# Substitutions in an antibody Fv against a cupredoxin-like protein

The antibody Fv studied here covers a patch of strands and loops on an EfeO-type cupredoxin-like domain-containing protein from Tateyamaria. This surface combines a lysine-bearing loop, an acidic loop and several aromatic and small nonpolar side chains.

Target sequence: MQRMMQIGAVLATLTTATAVSAAEHEILILPDAYFPSILYIDDGDTVIFVNLTESDHNIVAKNGKWAVGPIGPNSTHSMVVEKGTQTTFYDADVVSEEDGTFLVEGKMSFGEAPLD

Starting Fv: VH: QVQLQQSGPRLVRPSQTLSLTCAISGDSIDDISEFWSWIRQSPSRGLEWLGRTYYDSRWYNEYAVSVKSRITVNPDTSRNQFTLQLNSVTPEDTALYYCARGHFKSLAGGFDYWGQGTLVTVSS VL: QSALTQPASVSGSPGQSITISCTGTSSDVGYRNYVTWYQQHPDKAPKVLLYYVNKRPSGVSSRFSGSKSGNTASLTISGLQAEDQADYHCSSRASFGTYVFGGGTKLTVL

The predicted pose of the binder on its target:
Amino acid sequence: MQRMMQIGAVLATLTTATAVSAAEHEILILPDAYFPSILYIDDGDTVIFVNLTESDHNIVAKNGKWAVGPIGPNSTHSMVVEKGTQTTFYDADVVSEEDGTFLVEGKMSFGEAPLD
Amino acid sequence: QVQLQQSGPRLVRPSQTLSLTCAISGDSIDDISEFWSWIRQSPSRGLEWLGRTYYDSRWYNEYAVSVKSRITVNPDTSRNQFTLQLNSVTPEDTALYYCARGHFKSLAGGFDYWGQGTLVTVSS
Amino acid sequence: QSALTQPASVSGSPGQSITISCTGTSSDVGYRNYVTWYQQHPDKAPKVLLYYVNKRPSGVSSRFSGSKSGNTASLTISGLQAEDQADYHCSSRASFGTYVFGGGTKLTVL
């Protein structure tokens, strides 16, 4: 009976689960800013710091648990991020002459960009 | 002006708990850019960082490995203060204890405000 | 036993330059430039002298300078003065976010 074969074929193709794959994201290092200033990421993603300046830059985590650099002019460095990774970071080479305070801050966020 | 004012007993018997308080004026303990530490100083070991507490969406604690099994640092936002509790003390815990403020935005730039210090003696 | 190694004492005469060393590991002094120097006068809390190897806070004399090579940081005091007589401590922020200190160096000004 030809009518029973049609039902089975249609149902077999509906369950392709989307595999969560690691994505790659770029953060551009500018003389006095990061772009984007807040990067939205998922667990296991790779973040690529791209130095568009003419000097070395060091990136340091707020809590001191990670750092990347020195990243030379027109060079990159990447890191893998996981849930629990410190998501606030600073440019260690852009500091106030008066008190050594970091002048450039960047953020990563596990989640979707806020609406409104 | 930021000031850190310490209080607590100066004599503690072996096996008891050392408990010190650091009261903060001129600043808020939950400022997300700052962290609050306990540091001790002894002739045999010099300065020794013990641990810290800080607020960033929730409270975090981080402790030196050497004391991690015996130490608790507790923030108290209502009183704008934080405490040190060090359990099971021995005479080797005899030291001058300091509380101190650090900044996350400064490059590991040290502790810029310190309490007056409390000399704690652990003896029978 | 301190995590960082400093000489126990150094001495110098007024006007001389002296250098105090601080030796750690690749996990602290050799890990980035998280090196801080403190000056401590008797019965006082330590005060930040230099941070990030060689940066001076506002109000600290340019006679104080710092350097680092590999796992060793150095504090240099030029034009030594009587008020420089104090204890000097180095510290580092280790790669796991903890803080380590040297044993301290007593400077005597002759």
């Amino acid at each position: 009976m030809q009518r029973m074969m049609q039902i089975g074929a249609v149902l077999a193709t509906l369950t392709t689960a989307t595999a969560v794959s690691a994505a790659e994201h770029e953060i551009l290092i500018l003389p006095d800013a990061y772009f984007p200033s807040i990067l939205y990421i998922d667990d296991g993603d790779t973040v690529i710091f791209v130095n568009l300046t003419e000097s070395d830059h060091n990136i340091v985590a707020k809590n001191g648990k990670w750092a990347v650099g020195p990243i030379g002019p027109n060079s990159t460095h990447s890191m893998v991020v996981e849930k629990g990774t410190q998501t606030t970071f600073y440019d260690a080479d852009v500091v106030s002459e008066e008190d050594g305070t970091f002048l450039v801050e960047g953020k990563m966020s596990f989640g979707e960009a806020p609406l409104d | 002006q930021v000031q850190l004012q310490q209080s607590g007993p100066r004599l503690v018997r072996p096996s008891q708990t050392l408990s010190l308080t650091c009261a903060i004026s001129g600043d808020s303990i939950d400022d997300i850019s700052e962290f609050w530490s306990w540091i001790r100083q002894s002739p045999s070991r010099g300065l020794e960082w013990l641990g810290r507490t800080y607020y960033d969406s929730r409270w975090y604690n981080e402790y030196a490995v050497s004391v991690k099994s015996r130490i608790t640092v507790n923030p108290d936002t209502s009183r704008n203060q934080f405490t040190l509790q060090l359990n099971s003390v021995t005479p080797e815990d005899t030291a001058l204890y300091y509380c101190a403020r650090g900044h996350f935005k400064s490059l590991a730039g040290g502790f810029d405000y310190w309490g007056q210090g409390t000399l704690v003696t652990v003896s029978s | 036993q301190s995590a960082l190694t400093q000489p126990a004492s150094v001495s110098g005469s007024p006007g001389q330059s002296i250098t105090i060393s601080c030796t750690g590991t690749s996990s602290d002094v050799g890990y980035r430039n998280y090196v801080t120097w403190y000056q401590q006068h008797p019965d006082k809390a330590p005060k930040v002298l230099l941070y990030y190897v060689n940066k001076r806070p506002s109000g600290v004399s340019s006679r104080f300078s710092g350097s680092k090579s590999g796992n060793t940081a150095s504090l240099t005091i030029s034009g030594l003065q009587a008020e420089d007589q104090a204890d000097y401590h180095c510290s580092s922020r280790a790669s796991f976010g903890t803080y380590v200190f040297g044993g301290g160096t007593k400077l005597t000004v002759l």

All structures and changes in binding described here come from prediction, not experiment. Binder residues carry H: for the heavy chain or L: for the light chain, while target residues have no prefix. Numbering runs sequentially along each chain.

## L:Arg32Lys

In the starting design, L:Arg32 of CDR-L1 hydrogen-bonds to the backbone of Gly69. The lysine mutant outperforms the start in silico and becomes the running best. Lysine forms a salt bridge with Asp93, which may be a better use of the positive charge.

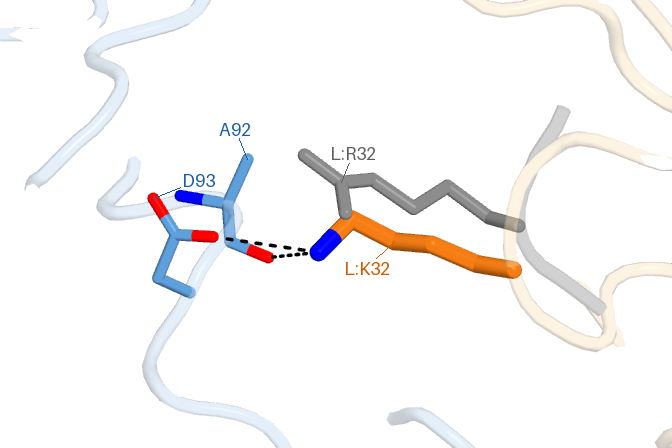
L:Arg32Lys, with the old side chain in gray, the new one in orange and target residues Ala92 and Asp93 in blue. Only one of the repeated predictions is pictured each time, with dashes for its possible hydrogen bonds; the discussion ignores those that don't recur across predictions.

## L:Lys55Arg

L:Lys55 of CDR-L2 grazes Glu97 and Glu98. Arginine underperforms in silico, so lysine stays. The new side chain only brushes Ser96, Glu97 and Gly100, contacts that do not explain the loss.

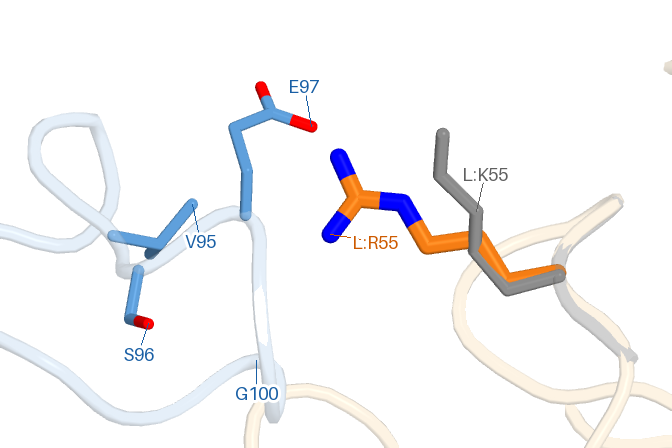
L:Lys55Arg beside Val95, Ser96, Glu97 and Gly100.

## H:Ile32Asp/L:Tyr34Phe

H:Ile32 of CDR-H1 hydrogen-bonds to Lys62 through its own backbone, and L:Tyr34 of CDR-L1 grazes Phe102. The pair outperforms the running best in silico and is kept. Aspartate preserves the backbone bond, while phenylalanine settles against Phe102. Closer aromatic packing may help, but neither substitution is tested alone.

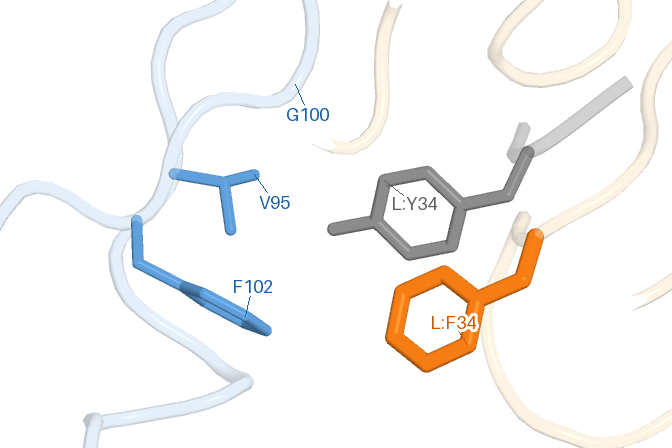
L:Tyr34Phe with Val95, Gly100 and Phe102.

## L:Lys32Ala/L:Phe96Ser

L:Lys32 rests against Asn58 and pairs with Asp93, while L:Phe96 of CDR-L3 skims Asn63, Gly64 and Lys65. In silico, this mutant roughly matches the running best and is not retained.

Alanine grazes Ala67, serine grazes Lys65, and the binder shifts. Framework residue H:Glu62 gains a salt bridge to Lys65, but H:Lys105 loses one to Glu105 and approaches the like-charged Lys62. Packing against Phe102 also diminishes. Gains and losses plausibly cancel.

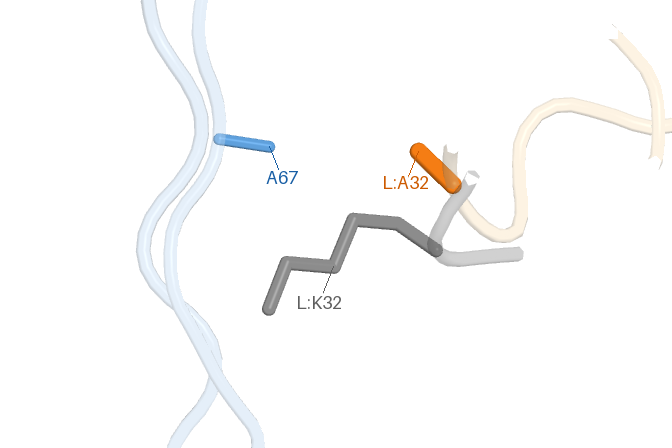
L:Lys32Ala beside Ala67.

## H:Leu107Gly/L:Lys32Ala/L:Arg93Leu

H:Leu107 of CDR-H3 brushes Asp99 and Thr101, L:Lys32 engages Asn58 and Asp93, and L:Arg93 of CDR-L3 hydrogen-bonds to the Lys62 backbone. The triple mutant outperforms in silico, and all three substitutions carry forward.

Glycine and alanine make only faint contact, with Phe102 and Ala67 respectively. L:Leu93 lies against Gly64, whose lack of a side chain allows close approach. Elsewhere, H:Lys105 loses its packing with Phe102, but H:Glu62 pairs with Lys65, H:Phe104 meets Asn63, and L:Tyr31 bonds to the Gly64 backbone. The combination probably improves the fit around the Lys62–Lys65 loop.

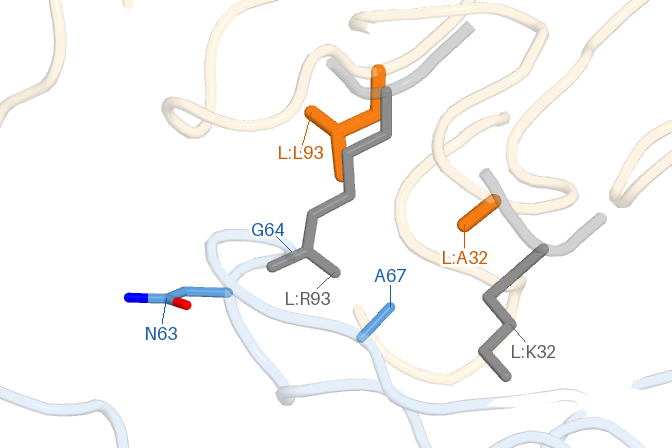
L:Arg93Leu and L:Lys32Ala with Asn63, Gly64 and Ala67.

## H:Tyr54Phe/H:Lys105Glu

H:Tyr54 of CDR-H2 grazes Asn63. H:Lys105 of CDR-H3 lies against Tyr90 and shares a main-chain hydrogen bond with Phe102. The mutant underperforms heavily in silico and is dropped.

Glutamate keeps those lysine contacts, but H:Phe54 has no lasting partner, and packing is lost between H:Glu62 and Lys65 and between L:Tyr52 and Phe102. Repulsion from the target's nearby Glu105 is a plausible cause, although the missing tyrosine hydroxyl may contribute.

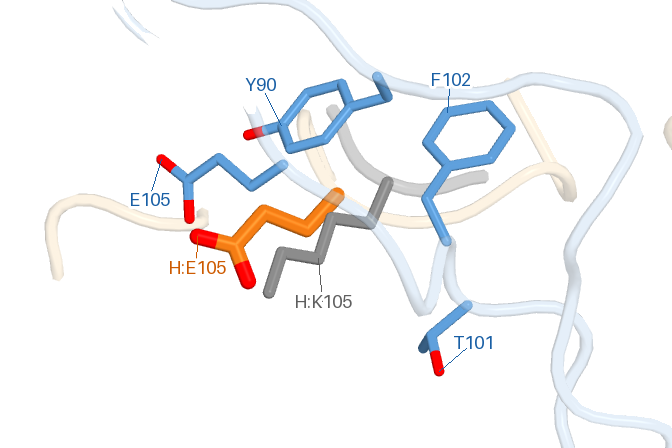
H:Lys105Glu with target residues Tyr90, Thr101, Phe102 and Glu105.

## H:Arg52His

H:Arg52 of CDR-H2 hydrogen-bonds to the Asn63 backbone. Histidine underperforms by a wide margin in silico, so arginine remains. The shorter side chain makes no persistent contact, and L:Tyr52 loses its packing with Phe102. This single substitution suggests that arginine's reach helps seat the wider interface.

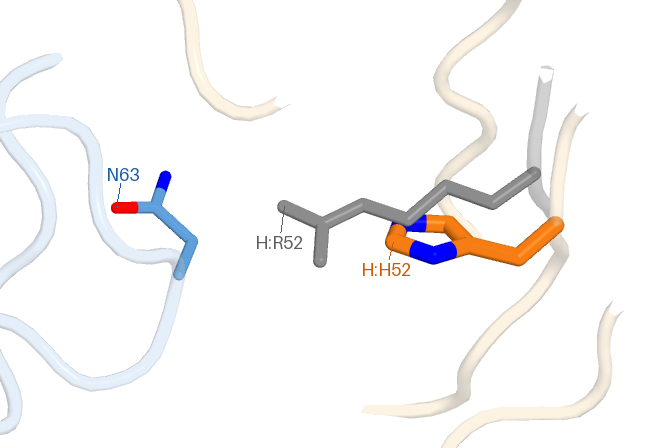
H:Arg52His beside Asn63.

## H:Ala108Asp/L:Tyr31Leu

H:Ala108 of CDR-H3 brushes Lys62. L:Tyr31 of CDR-L1 rests on Ala67 and hydrogen-bonds to the backbone of Gly64, Lys65 and Trp66. In silico, the pair underperforms severely and is discarded.

The mutant cannot be placed reliably on the target, so its contacts are unknown. Leucine lacks tyrosine's hydrogen-bonding hydroxyl, and aspartate is costly to bury, so either could be responsible.

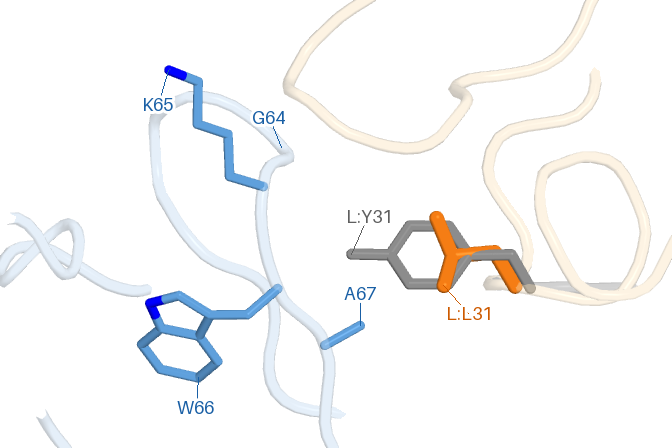
L:Tyr31Leu with Gly64, Lys65, Trp66 and Ala67.

## H:Asp32Ile/L:Tyr52Gly

The backbone of H:Asp32 bonds to Lys62, while L:Tyr52 of CDR-L2 sits against Ala92 and Phe102. The mutant underperforms in silico, leaving the running best unchanged. Isoleucine keeps the backbone bond, but glycine has no stable contact. Lost ring packing is a likely cost, and removing a negative charge near Lys62 may add to it.

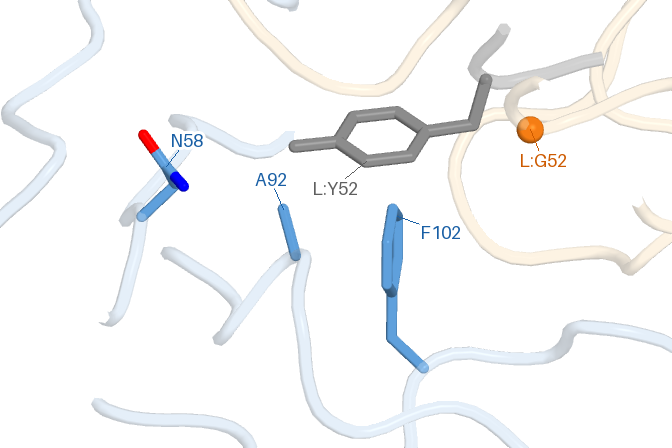
L:Tyr52Gly with Asn58, Ala92 and Phe102.

## L:Phe96Trp

L:Phe96 now only skims Lys65. Tryptophan performs about equally in silico and is not adopted. Its contact is just as slight, suggesting that extra aromatic surface has little to meet here.

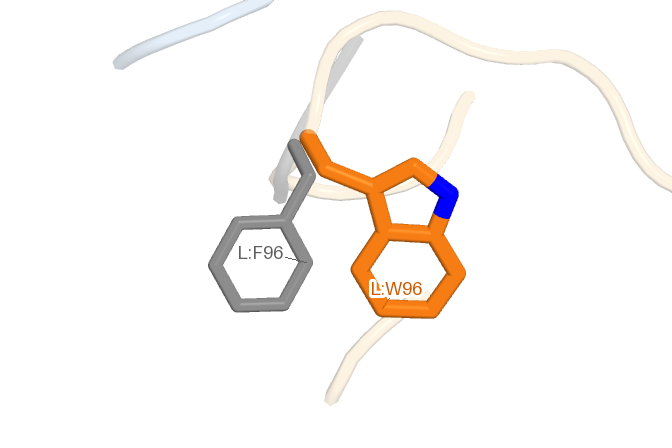
L:Phe96Trp, with no target residue near enough to draw.

## L:Lys55Arg/L:Phe96Ser

At this stage L:Lys55 grazes Val95, and L:Phe96 still skims Lys65. Together the substitutions outperform in silico, giving a new running best.

Arginine hydrogen-bonds to the Ala92 backbone and serine stays marginal, while H:Phe104, L:Tyr51 and L:Tyr52 lose some packing. Arginine lacks this bond in the earlier single mutant, which underperforms, so its value may depend on the surrounding sequence. A contribution from serine cannot be excluded.

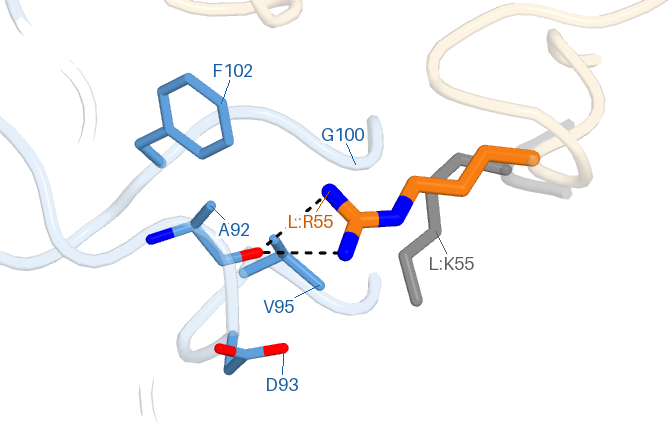
L:Lys55Arg with Ala92, Asp93, Val95, Gly100 and Phe102.

## H:Lys105Val/L:Arg55Lys

H:Lys105 lies against Tyr90, Thr101 and Phe102, and L:Arg55 bonds to Ala92. This mutant greatly underperforms in silico and is set aside.

Valine retains the Tyr90 contact and the main-chain bond to Phe102, but not the other packing. L:Lys55 merely grazes Val95, and neighboring contacts rearrange. Both replacements of H:Lys105 remove a positive charge and accompany large losses, which suggests that lysine matters, although neither is isolated.

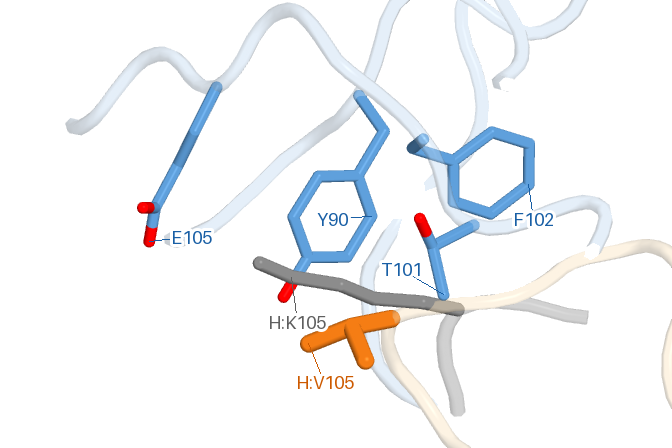
H:Lys105Val with target residues Tyr90, Thr101, Phe102 and Glu105.

## H:Arg52Lys/H:Asp56Leu

In CDR-H2, H:Arg52 bonds to the Asn63 backbone and H:Asp56 forms a salt bridge with Lys62. Replacing both gives a mutant that underperforms sharply in silico and is not kept. H:Lys52 finds no consistent partner, and leucine touches Lys62 without balancing its charge. The lost polar interactions probably outweigh the packing gained.

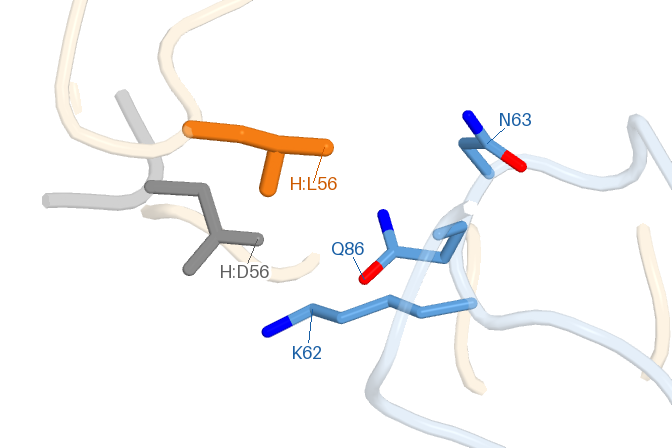
H:Asp56Leu with Lys62, Asn63 and Gln86.

## L:Tyr51Leu/L:Arg55Ser

Framework residue L:Tyr51 hydrogen-bonds to the backbone of Asp99, and L:Arg55 to that of Ala92. The mutant outperforms the running best in silico, and both substitutions are kept.

Leucine makes no lasting contact, while serine bonds to the Gly100 backbone. Across the interface, H:Tyr54 gains a hydrogen bond to Asn63, and H:Phe104 and H:Ala108 close against the same residue. Smaller light-chain side chains may let the heavy chain settle more snugly.

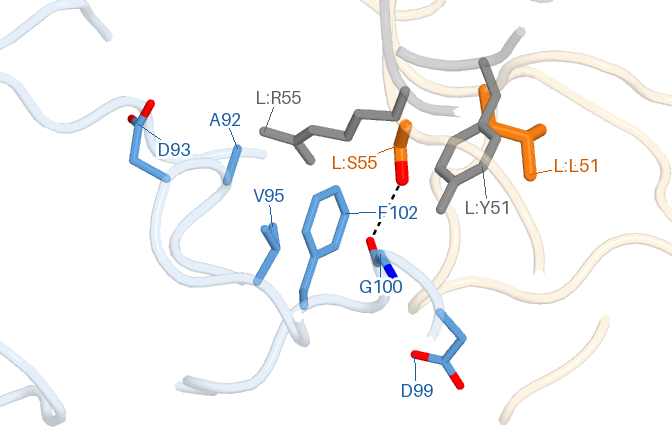
L:Arg55Ser and L:Tyr51Leu with Ala92, Asp99, Gly100 and Phe102.

## The overall best design

This last mutant is the overall best, and it far outperforms the start in silico.

Final Fv: VH: QVQLQQSGPRLVRPSQTLSLTCAISGDSIDDDSEFWSWIRQSPSRGLEWLGRTYYDSRWYNEYAVSVKSRITVNPDTSRNQFTLQLNSVTPEDTALYYCARGHFKSGAGGFDYWGQGTLVTVSS VL: QSALTQPASVSGSPGQSITISCTGTSSDVGYANFVTWYQQHPDKAPKVLLLYVNSRPSGVSSRFSGSKSGNTASLTISGLQAEDQADYHCSSLASSGTYVFGGGTKLTVL

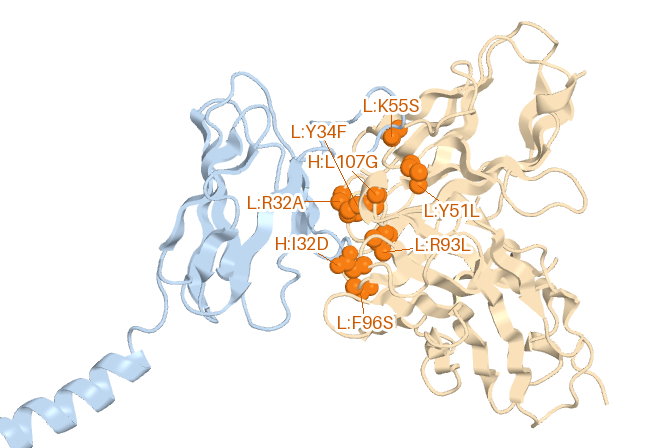
The final complex, with the target in pale blue, the binder in pale orange and side chains that differ from the start as orange spheres.

## What this target wants from a binder

The predictions favor a close grip on the Lys62–Lys65 loop. Acidic H:Asp56 and H:Glu62 pair with its lysines, while H:Arg52 and L:Tyr31 hydrogen-bond to its backbone. H:Tyr54, H:Phe104 and H:Ala108 surround Asn63, and nonpolar L:Phe34 and L:Leu93 cover Gly64.

Beside this loop, they favor the long, positive H:Lys105 against Tyr90 and the aromatic L:Tyr52 against Val60, Ala92 and Phe102. Smaller residues are accommodated at H:107, L:32, L:51 and L:55 in the combinations tried, and L:96 tolerates varied sizes.

The clearest thing to avoid is shortening H:Arg52. Paired substitutions also argue against removing the charge of H:Asp56 or H:Lys105, stripping the ring from L:Tyr31 or L:Tyr52, and placing an acid at H:108.